# Substitutions in a minibinder against TsaE

The target was the tRNA threonylcarbamoyladenosine biosynthesis protein TsaE from Verrucomicrobiae.

Target sequence: MNGSFHAATEAEMIAVGRAFAARLKGGDVVALDGDLGAGKTHFCKGLAAGLGSDDEVTSPTFALVQEYRGGKWPVFHFDWYRLEDAGELLGIGWDDYLDEGGIILVEWSEKFPALLPPSTYVLAFRIQPDGVRHISLSRR

Starting binder sequence: SQAIIEAFLQFHPLRRRMKRGEALSPEEEARAERASRFLAEADPRLLFFYEDFLRWKRSMGRR

The two are predicted to dock like this:
């Protein structure tokens, strides 16, 4: 399943995330790749809200993983940027998260591509020259 | 790091069955032991994989 989306504002990016949430079911993994500052946090805010969570969405760069609860499925939001190696990711329970049946969001997923399931959604965020954000969707 | 990933990919599906309390064939059990022990020896942060295998094996031995 491929596609693309555009968002000119933060509100439009939140709306894109909310709409994308409707495609998801428990156990799905979403890779969030692409440009820094391209709206990944706003997309995640919309996605979590679209699943029914009222939890505050923040960047997990330093926490390694954030959890958003209260919606249809729990959401586990990872950022792999600061991980030193695969052992660290496995040590914090990556396989337990995979088995939990929630929605997993992964930023910096190219760091350990072999640890992503084969059916992972891939969203690539780009900032176009006019400032509009473009998101391309593909599947592994 | 590649060897750790490979051992994890071997162990993960067997660990799922172990967490459900399922029996493994002797060959599957040997693979689970080798993979989980390798993970534990290669990285101390991964000792829990081998500990989980041993705990599962003890629970099967009570049958």
């Amino acid at each position: 399943m491929n596609g693309s989306f555009h968002a000119a504002t933060e509100a439009e990016m939140i709306a894109v995330g909310r709409a994308f949430a409707a495609r998801l079911k428990g156990g799905d993994v979403v890779a969030l790749d692409g440009d820094l500052g391209a709206g990944k946090t706003h997309f995640c805010k919309g996605l979590a809200a679209g699943l029914g969570s009222d939890d505050e969405v923040t960047s997990p760069t330093f926490a390694l993983v954030q959890e958003y609860r209260g919606g249809k499925w729990p959401v586990f939001h990872f950022d792999w940027y600061r991980l030193e190696d695969a052992g660290e990711l496995l040590g914090i329970g990556w396989d337990d998260y995979l088995d939990e049946g929630g929605i997993i969001l992964v930023e910096w997923s190219e760091k350990f591509p072999a640890l992503l399931p084969p059916s992972t959604y891939v969203l690539a965020f780009r900032i176009q020259p006019d400032g509009v954000r473009h998101i391309s969707l593909s599947r592994r | 790091s590649q060897a750790i990933i490979e051992a994890f990919l071997q162990f993960h599906p067997l660990r799922r069955r172990m967490k459900r309390g399922e029996a493994l064939s002797p060959e599957e059990e040997a693979r689970a032991e080798r993979a989980s022990r390798f993970l534990a020896e290669a990285d101390p942060r991964l000792l829990f994989f081998y500990e989980d295998f041993l705990r599962w094996k003890r629970s099967m031995g009570r049958r």

All structures and binding effects described here came from computation, not from experiment.

## The target's acidic residues and the surface around Leu90

The first candidate carried Arg15→Val in helix 1 of the binder, a substitution predicted to be strongly deleterious. In the starting design, which served as the reference, Arg15 formed salt bridges with target Asp95 and Asp96. The valine variant could not be placed reliably on the target. Valine is short, uncharged and poorly suited to helices, so it probably left these carboxylates without a partner.

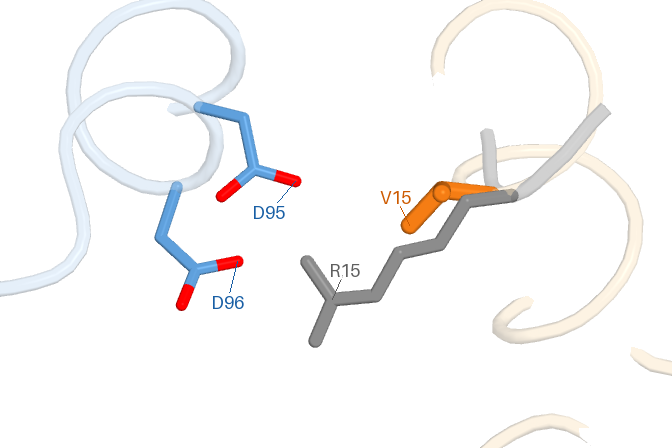
Arg15→Val laid onto the reference pose near target Asp95 and Asp96, with the old side chain in gray, the new one in orange and the target's residues in blue. Each close-up shows one of several predicted models, with close polar atoms joined by dashes; some don't hold up in repeat predictions, and the text doesn't count them.

Arg45→Glu, in the binder loop preceding helix 3, came out far behind in the prediction. Arg45 had paired with target Asp85 and rested against Glu88, and no dependable binding geometry emerged once it was replaced. The charge reversal presumably turned attraction into repulsion, at a spot where binder Asp43 already lay close to the like charge of Asp85.

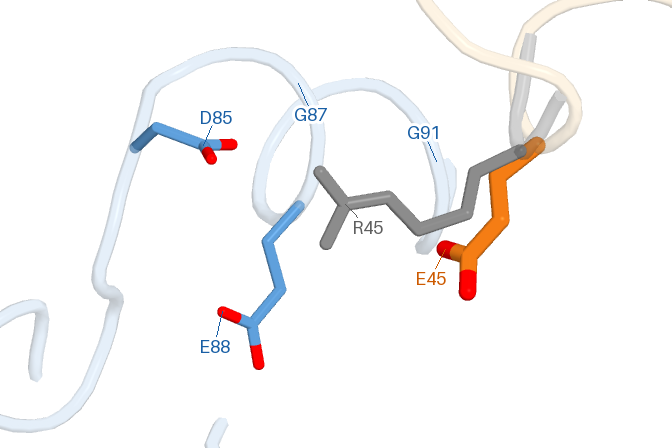
Arg45→Glu with target Asp85, Gly87, Glu88 and Gly91.

Replacing the aromatic residue at binder position 8, Phe8→Met, was expected to hurt. The phenyl ring on helix 1 had lain against target Leu90, Asp95 and Leu115, whereas the placement of the methionine variant was uncertain. Methionine is also hydrophobic, but its narrow, flexible chain may have covered the leucines less well than a flat, rigid ring.

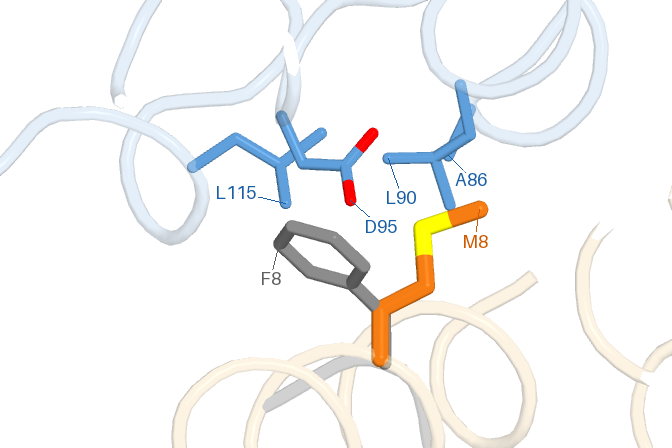
Phe8→Met laid onto the reference pose beside target Ala86, Leu90, Asp95 and Leu115.

Farther along helix 1, Lys19→Tyr was computed to be unfavorable. Lys19 had made salt bridges to target Asp96 and Asp99, and the candidate yielded no trustworthy complex. Tyrosine can donate a hydrogen bond but cannot offset a negative charge, which may explain why it was a poor exchange beside these aspartates.

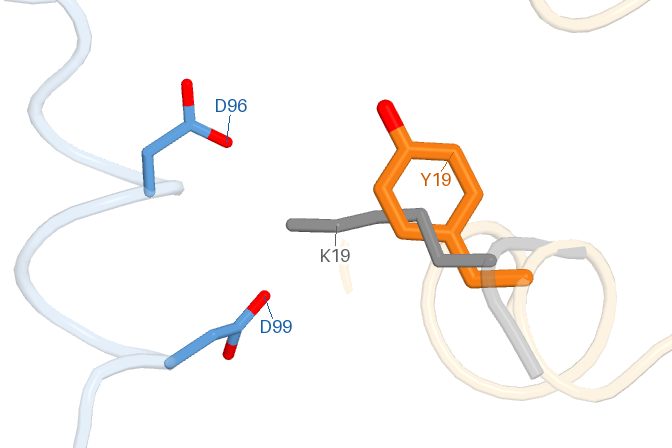
Lys19→Tyr with target Asp96 and Asp99.

For Leu46→Phe, in the binder loop, the predicted effect was large and deleterious. Leu46 had made a nonpolar contact with target Leu90, and with phenylalanine the binder's position was left unresolved. Since the side chain stayed hydrophobic, its size or shape was the likelier problem. The starting design remained the reference.

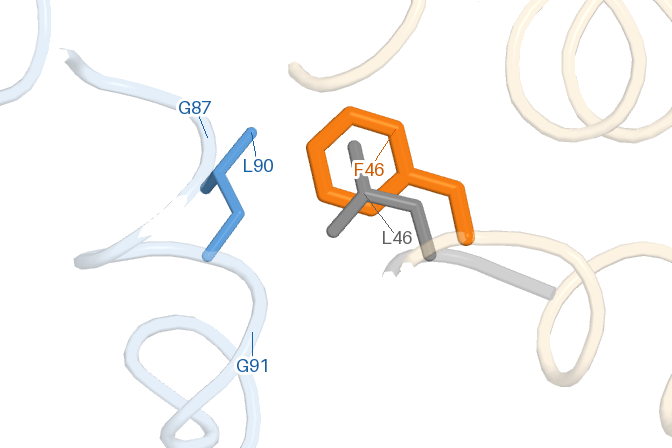
Leu46→Phe with target Gly87, Leu90 and Gly91.

## The middle of helix 1 and the loop at Leu46

His12→Tyr, in helix 1 of the binder, came out far ahead in the prediction. Histidine had contacted only target Asp95. Tyrosine kept that contact, extended to Leu98 and Asp99, and formed a hydrogen bond with Asp99. Its longer reach apparently let the ring cover nonpolar surface while its polar tip met a carboxylate. The gain came even though binder Arg15 lost its salt bridge to Asp96, and this candidate became the reference.

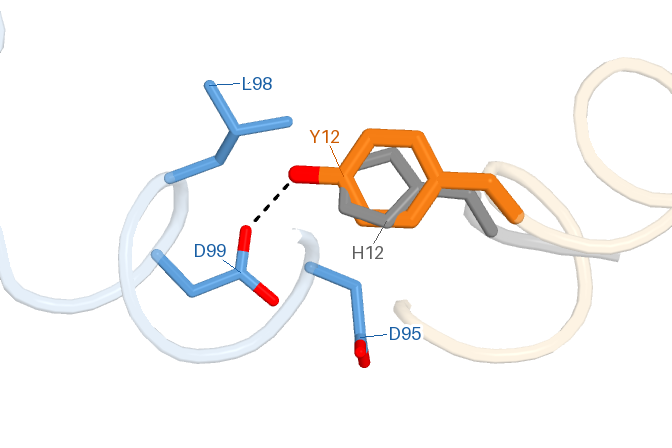
His12→Tyr with target Asp95, Leu98 and Asp99.

On that background, Phe8→Tyr was computed to be unfavorable. The new ring touched the same target residues as the old one, Leu90, Asp95 and Leu115, and binder Arg15 regained its salt bridge with Asp96, so the contacts did not account for the result. One possibility was that the added hydroxyl, which made no hydrogen bond to the target in this model, paid a cost for being partly shielded from water.

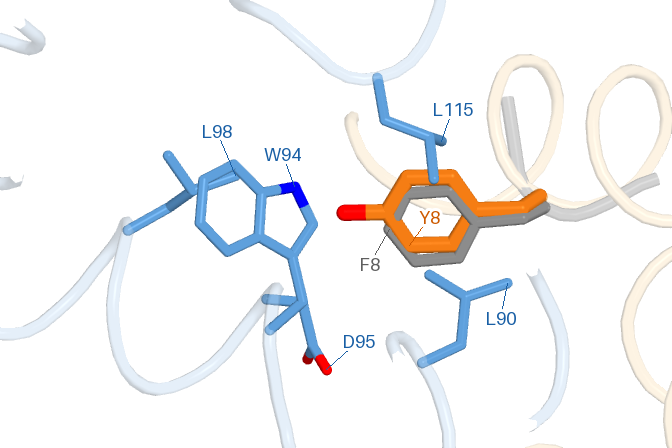
Phe8→Tyr with target Leu90, Trp94, Asp95, Leu98 and Leu115.

Leu46→Phe, now made in the Tyr12 reference, was expected to hurt severely. Here binder Leu46 sat against target Gly87 as well as Leu90, and the phenylalanine variant again lacked a credible bound arrangement. Contact with a glycine means a close approach to the target backbone, which may have left little room for a larger ring.

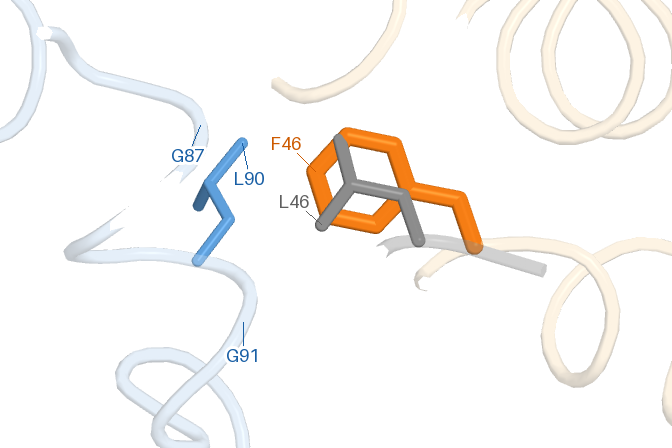
Leu46→Phe in the Tyr12 background, with target Gly87, Leu90 and Gly91.

The next candidate combined Phe8→Tyr, Tyr12→Arg and Ala42→Glu, and the set was predicted to be beneficial. Binder Tyr8 retained the contacts with target Leu90, Asp95 and Leu115 and this time also donated a hydrogen bond to Asp95. Arg12 formed salt bridges with Asp95 and Asp99 while staying against Leu98, and the bridge from Arg15 to Asp96 returned. Position 42, in helix 2, had no persistent target contact as either alanine or glutamate.

No single substitution could be credited. Tyr8 had fallen behind when introduced alone, so its effect may have depended on its neighbors, or the other changes may have outweighed it. All three substitutions were carried into the new reference.

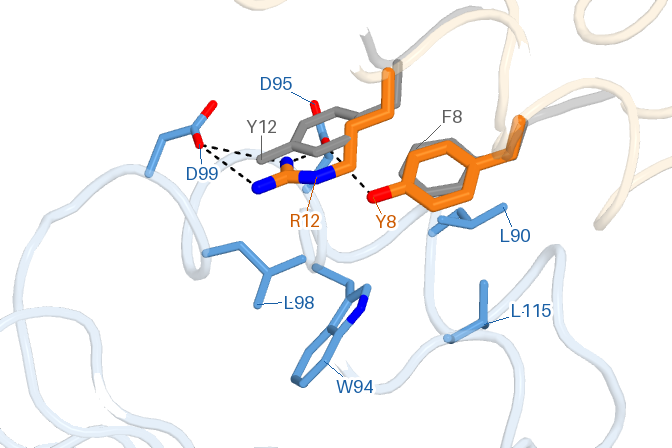
Phe8→Tyr and Tyr12→Arg with target Leu90, Trp94, Asp95, Leu98, Asp99 and Leu115.

## Helix 3 and the contacts around Leu90 and Leu98

Leu47→Arg, in helix 3 of the binder, was expected to help. Neither leucine nor arginine held a stable contact with the target, so direct interactions offered no explanation. Added positive charge may have suited the acidic target surface from a distance, or the substitution may have acted on the binder's own structure. Arg47 was kept in the reference from here on.

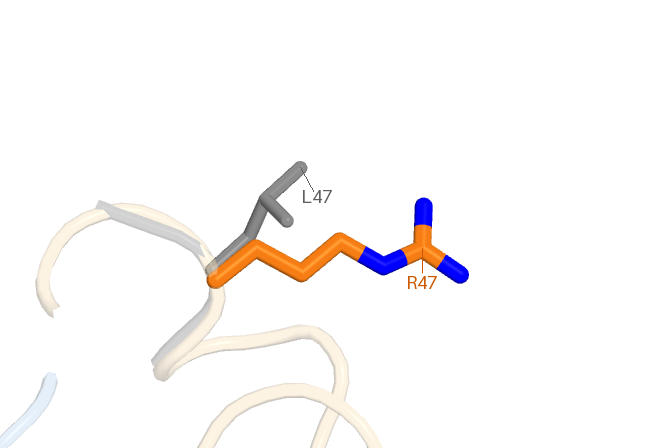
Leu47→Arg, with no target residue near enough to be drawn.

Tyr8→Arg was computed to be highly unfavorable. Binder Tyr8 had covered target Leu90 and Leu115 and both touched and hydrogen-bonded to Asp95; the arginine variant had no well-defined position on the target. Arginine could in principle pair with Asp95, but it would also bring a charge next to the leucines. Together with the methionine result, this suggested that the site preferred an aromatic ring, despite the acidic surroundings.

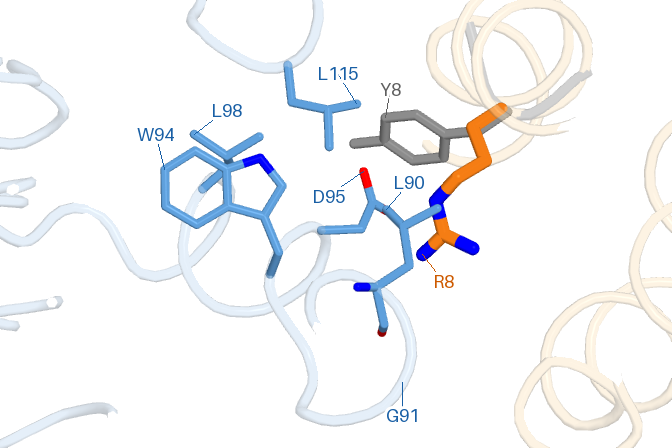
Tyr8→Arg laid onto the reference pose among target Leu90, Gly91, Trp94, Asp95, Leu98 and Leu115.

Arg12→Gln was predicted to be roughly neutral. The salt bridges to target Asp95 and Asp99 and the contact with Leu98 disappeared, and glutamine only grazed Asp95. Meanwhile binder Arg16, one helical turn away, picked up a salt bridge to Asp95, which may have compensated. A positive charge at position 12 therefore seemed dispensable when basic neighbors could serve the same aspartates. The reference kept Arg12.

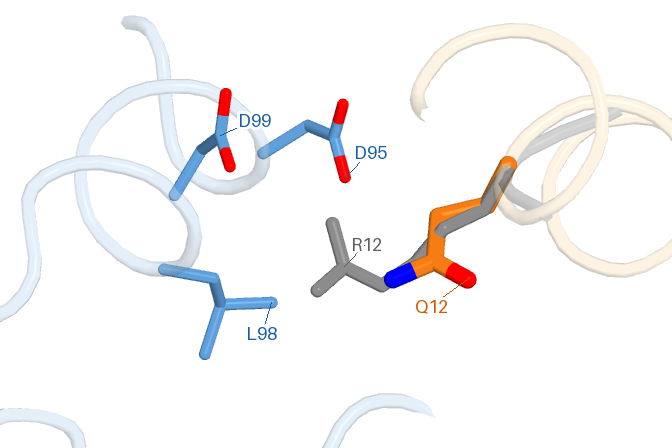
Arg12→Gln with target Asp95, Leu98 and Asp99.

Made in the Arg47 reference, Leu46→Phe came out far behind in the prediction. This time the complex could be interpreted, and phenylalanine touched target Gly87 and Leu90 just as leucine had. However, the adjacent binder Arg45 lost its salt bridge with Asp85 and its contact with Glu88, and binder Asp43 was no longer near Asp85.

The ring thus appeared to have displaced the loop. Relief of the like-charge pairing at Asp43 evidently did not make up for the losses. A shift of this kind would also fit the results for the same substitution in the earlier backgrounds.

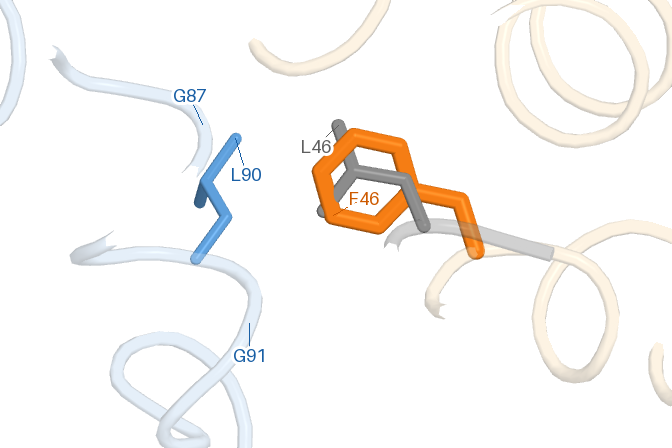
Leu46→Phe in the Arg47 background, with target Gly87, Leu90 and Gly91.

## Binder residues around target Asp95

Together, Leu9→Gln, Arg15→Gly and Phe48→Lys were predicted to be strongly deleterious. Binder Leu9 had only brushed target Ala114, whereas Gln9 hydrogen-bonded to its backbone. In helix 3, Phe48 had made marginal contact with Leu90 and Gly91, while Lys48 formed a hydrogen bond to the Leu90 backbone and salt bridges to Asp95 and Asp96. Those were the aspartates previously held by Arg15, and Gly15 made no lasting target contact. Binder Tyr8 also lost its hydrogen bond to Asp95, and Arg12 its salt bridge to that residue.

The new polar contacts therefore came at the expense of the network between helix 1 and Asp95, and glycine may also have loosened the helix. The loss of Arg15 was a plausible contributor, given the valine result, but the three effects could not be separated.

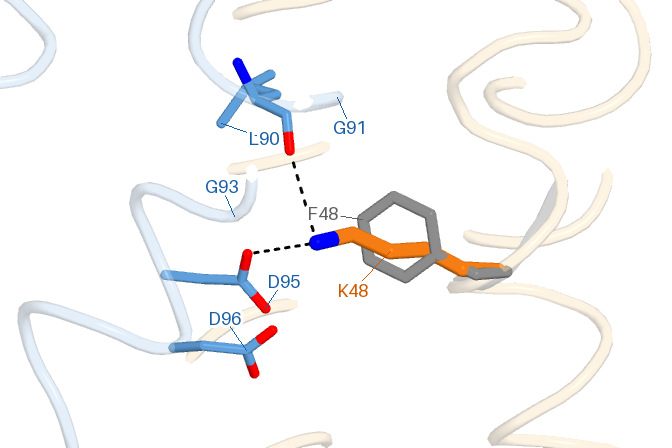
Phe48→Lys with target Leu90, Gly91, Gly93, Asp95 and Asp96.

A candidate bearing Arg12→Glu, Lys19→Tyr and Phe49→Leu was expected to hurt greatly. In the reference, binder Arg12 paired with target Asp95 and Asp99 and touched Leu98, Lys19 paired with Asp96 and Asp99, and Phe49 in helix 3 leaned on Asp95. No reliable complex was obtained for the variant. It removed positive charge and added negative charge opposite the aspartates, a likely source of the penalty. Lys19→Tyr had already been unfavorable alone, while the share due to Leu49 remained unknown.

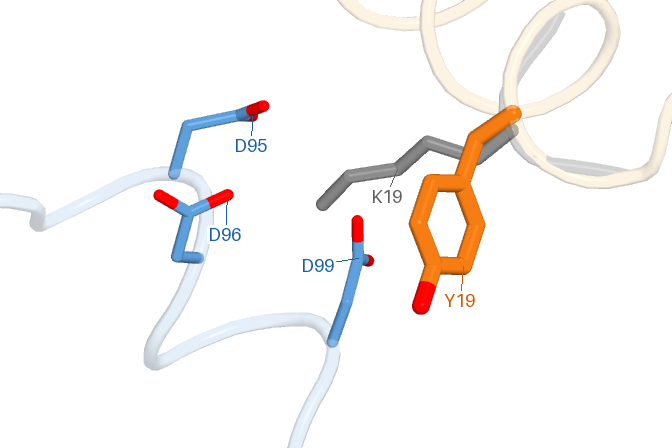
Lys19→Tyr laid onto the reference pose near target Asp95, Asp96 and Asp99.

On its own, Arg12→Glu was computed to be very unfavorable. With the arginine that had bridged target Asp95 and Asp99 and touched Leu98 replaced, the binder could not be positioned with any certainty. The comparison with glutamine was informative, because the two residues are nearly the same size and glutamine had been tolerated. The penalty most likely arose from placing a negative charge among the target's carboxylates, more than from losing arginine itself.

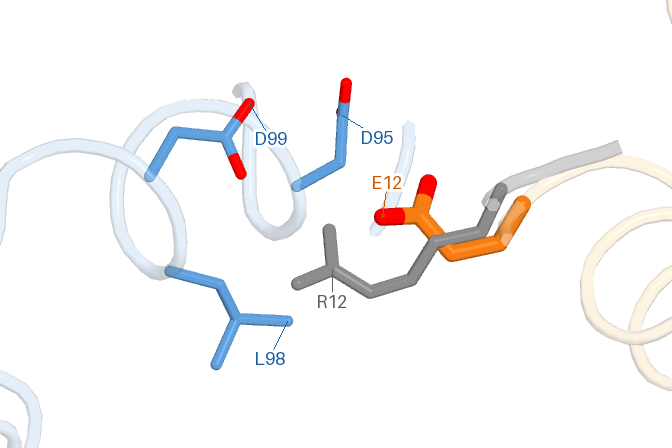
Arg12→Glu with target Asp95, Leu98 and Asp99.

## The complete interface

The best design was the reference established by Leu47→Arg. It differed from the start by Phe8→Tyr, His12→Arg, Ala42→Glu and Leu47→Arg, came out far ahead of it in the prediction, and had a confidently modelled interface.

Final binder sequence: SQAIIEAYLQFRPLRRRMKRGEALSPEEEARAERASRFLAEEDPRLRFFYEDFLRWKRSMGRR

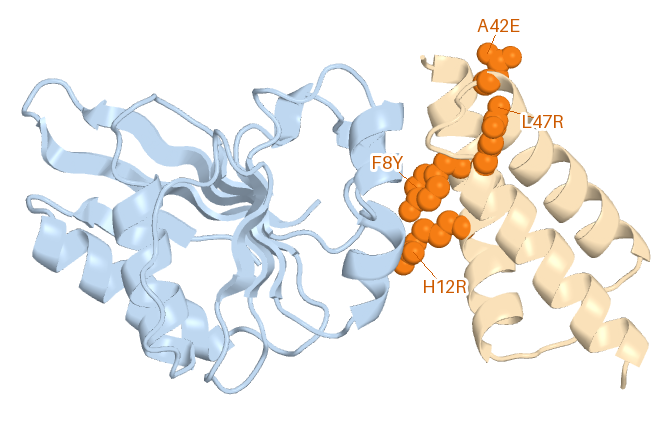
The whole final complex, with the target in pale blue, the binder in pale orange and the side chains that differ from the start as orange spheres.

The predictions favored a binder that presented basic side chains to the target's acidic residues and fitted nonpolar ones to the surface beside them. On helix 1, Arg15 and Lys19, accompanied by Arg12 and Arg16, met target Asp95, Asp96 and Asp99, and in the loop Arg45 met Asp85 and Glu88. Position 12 had some latitude: tyrosine was much preferred to histidine, and glutamine about matched arginine. Arginine was also favored over leucine at position 47, without direct target contact.

Against target Leu90 and Leu115, the predictions favored an aromatic ring at position 8, with tyrosine retained only in a combination where it hydrogen-bonded to Asp95. Position 46 was better served by leucine than by the bulkier phenylalanine. Binder Ile5, against Ala86 and Leu115, and Phe49, against Asp95, completed the interface but were not varied individually. The changes to avoid, by these predictions, were an acidic residue at position 12 or 45, loss of the basic side chain at 15 or 19, methionine or arginine at 8, and phenylalanine at 46.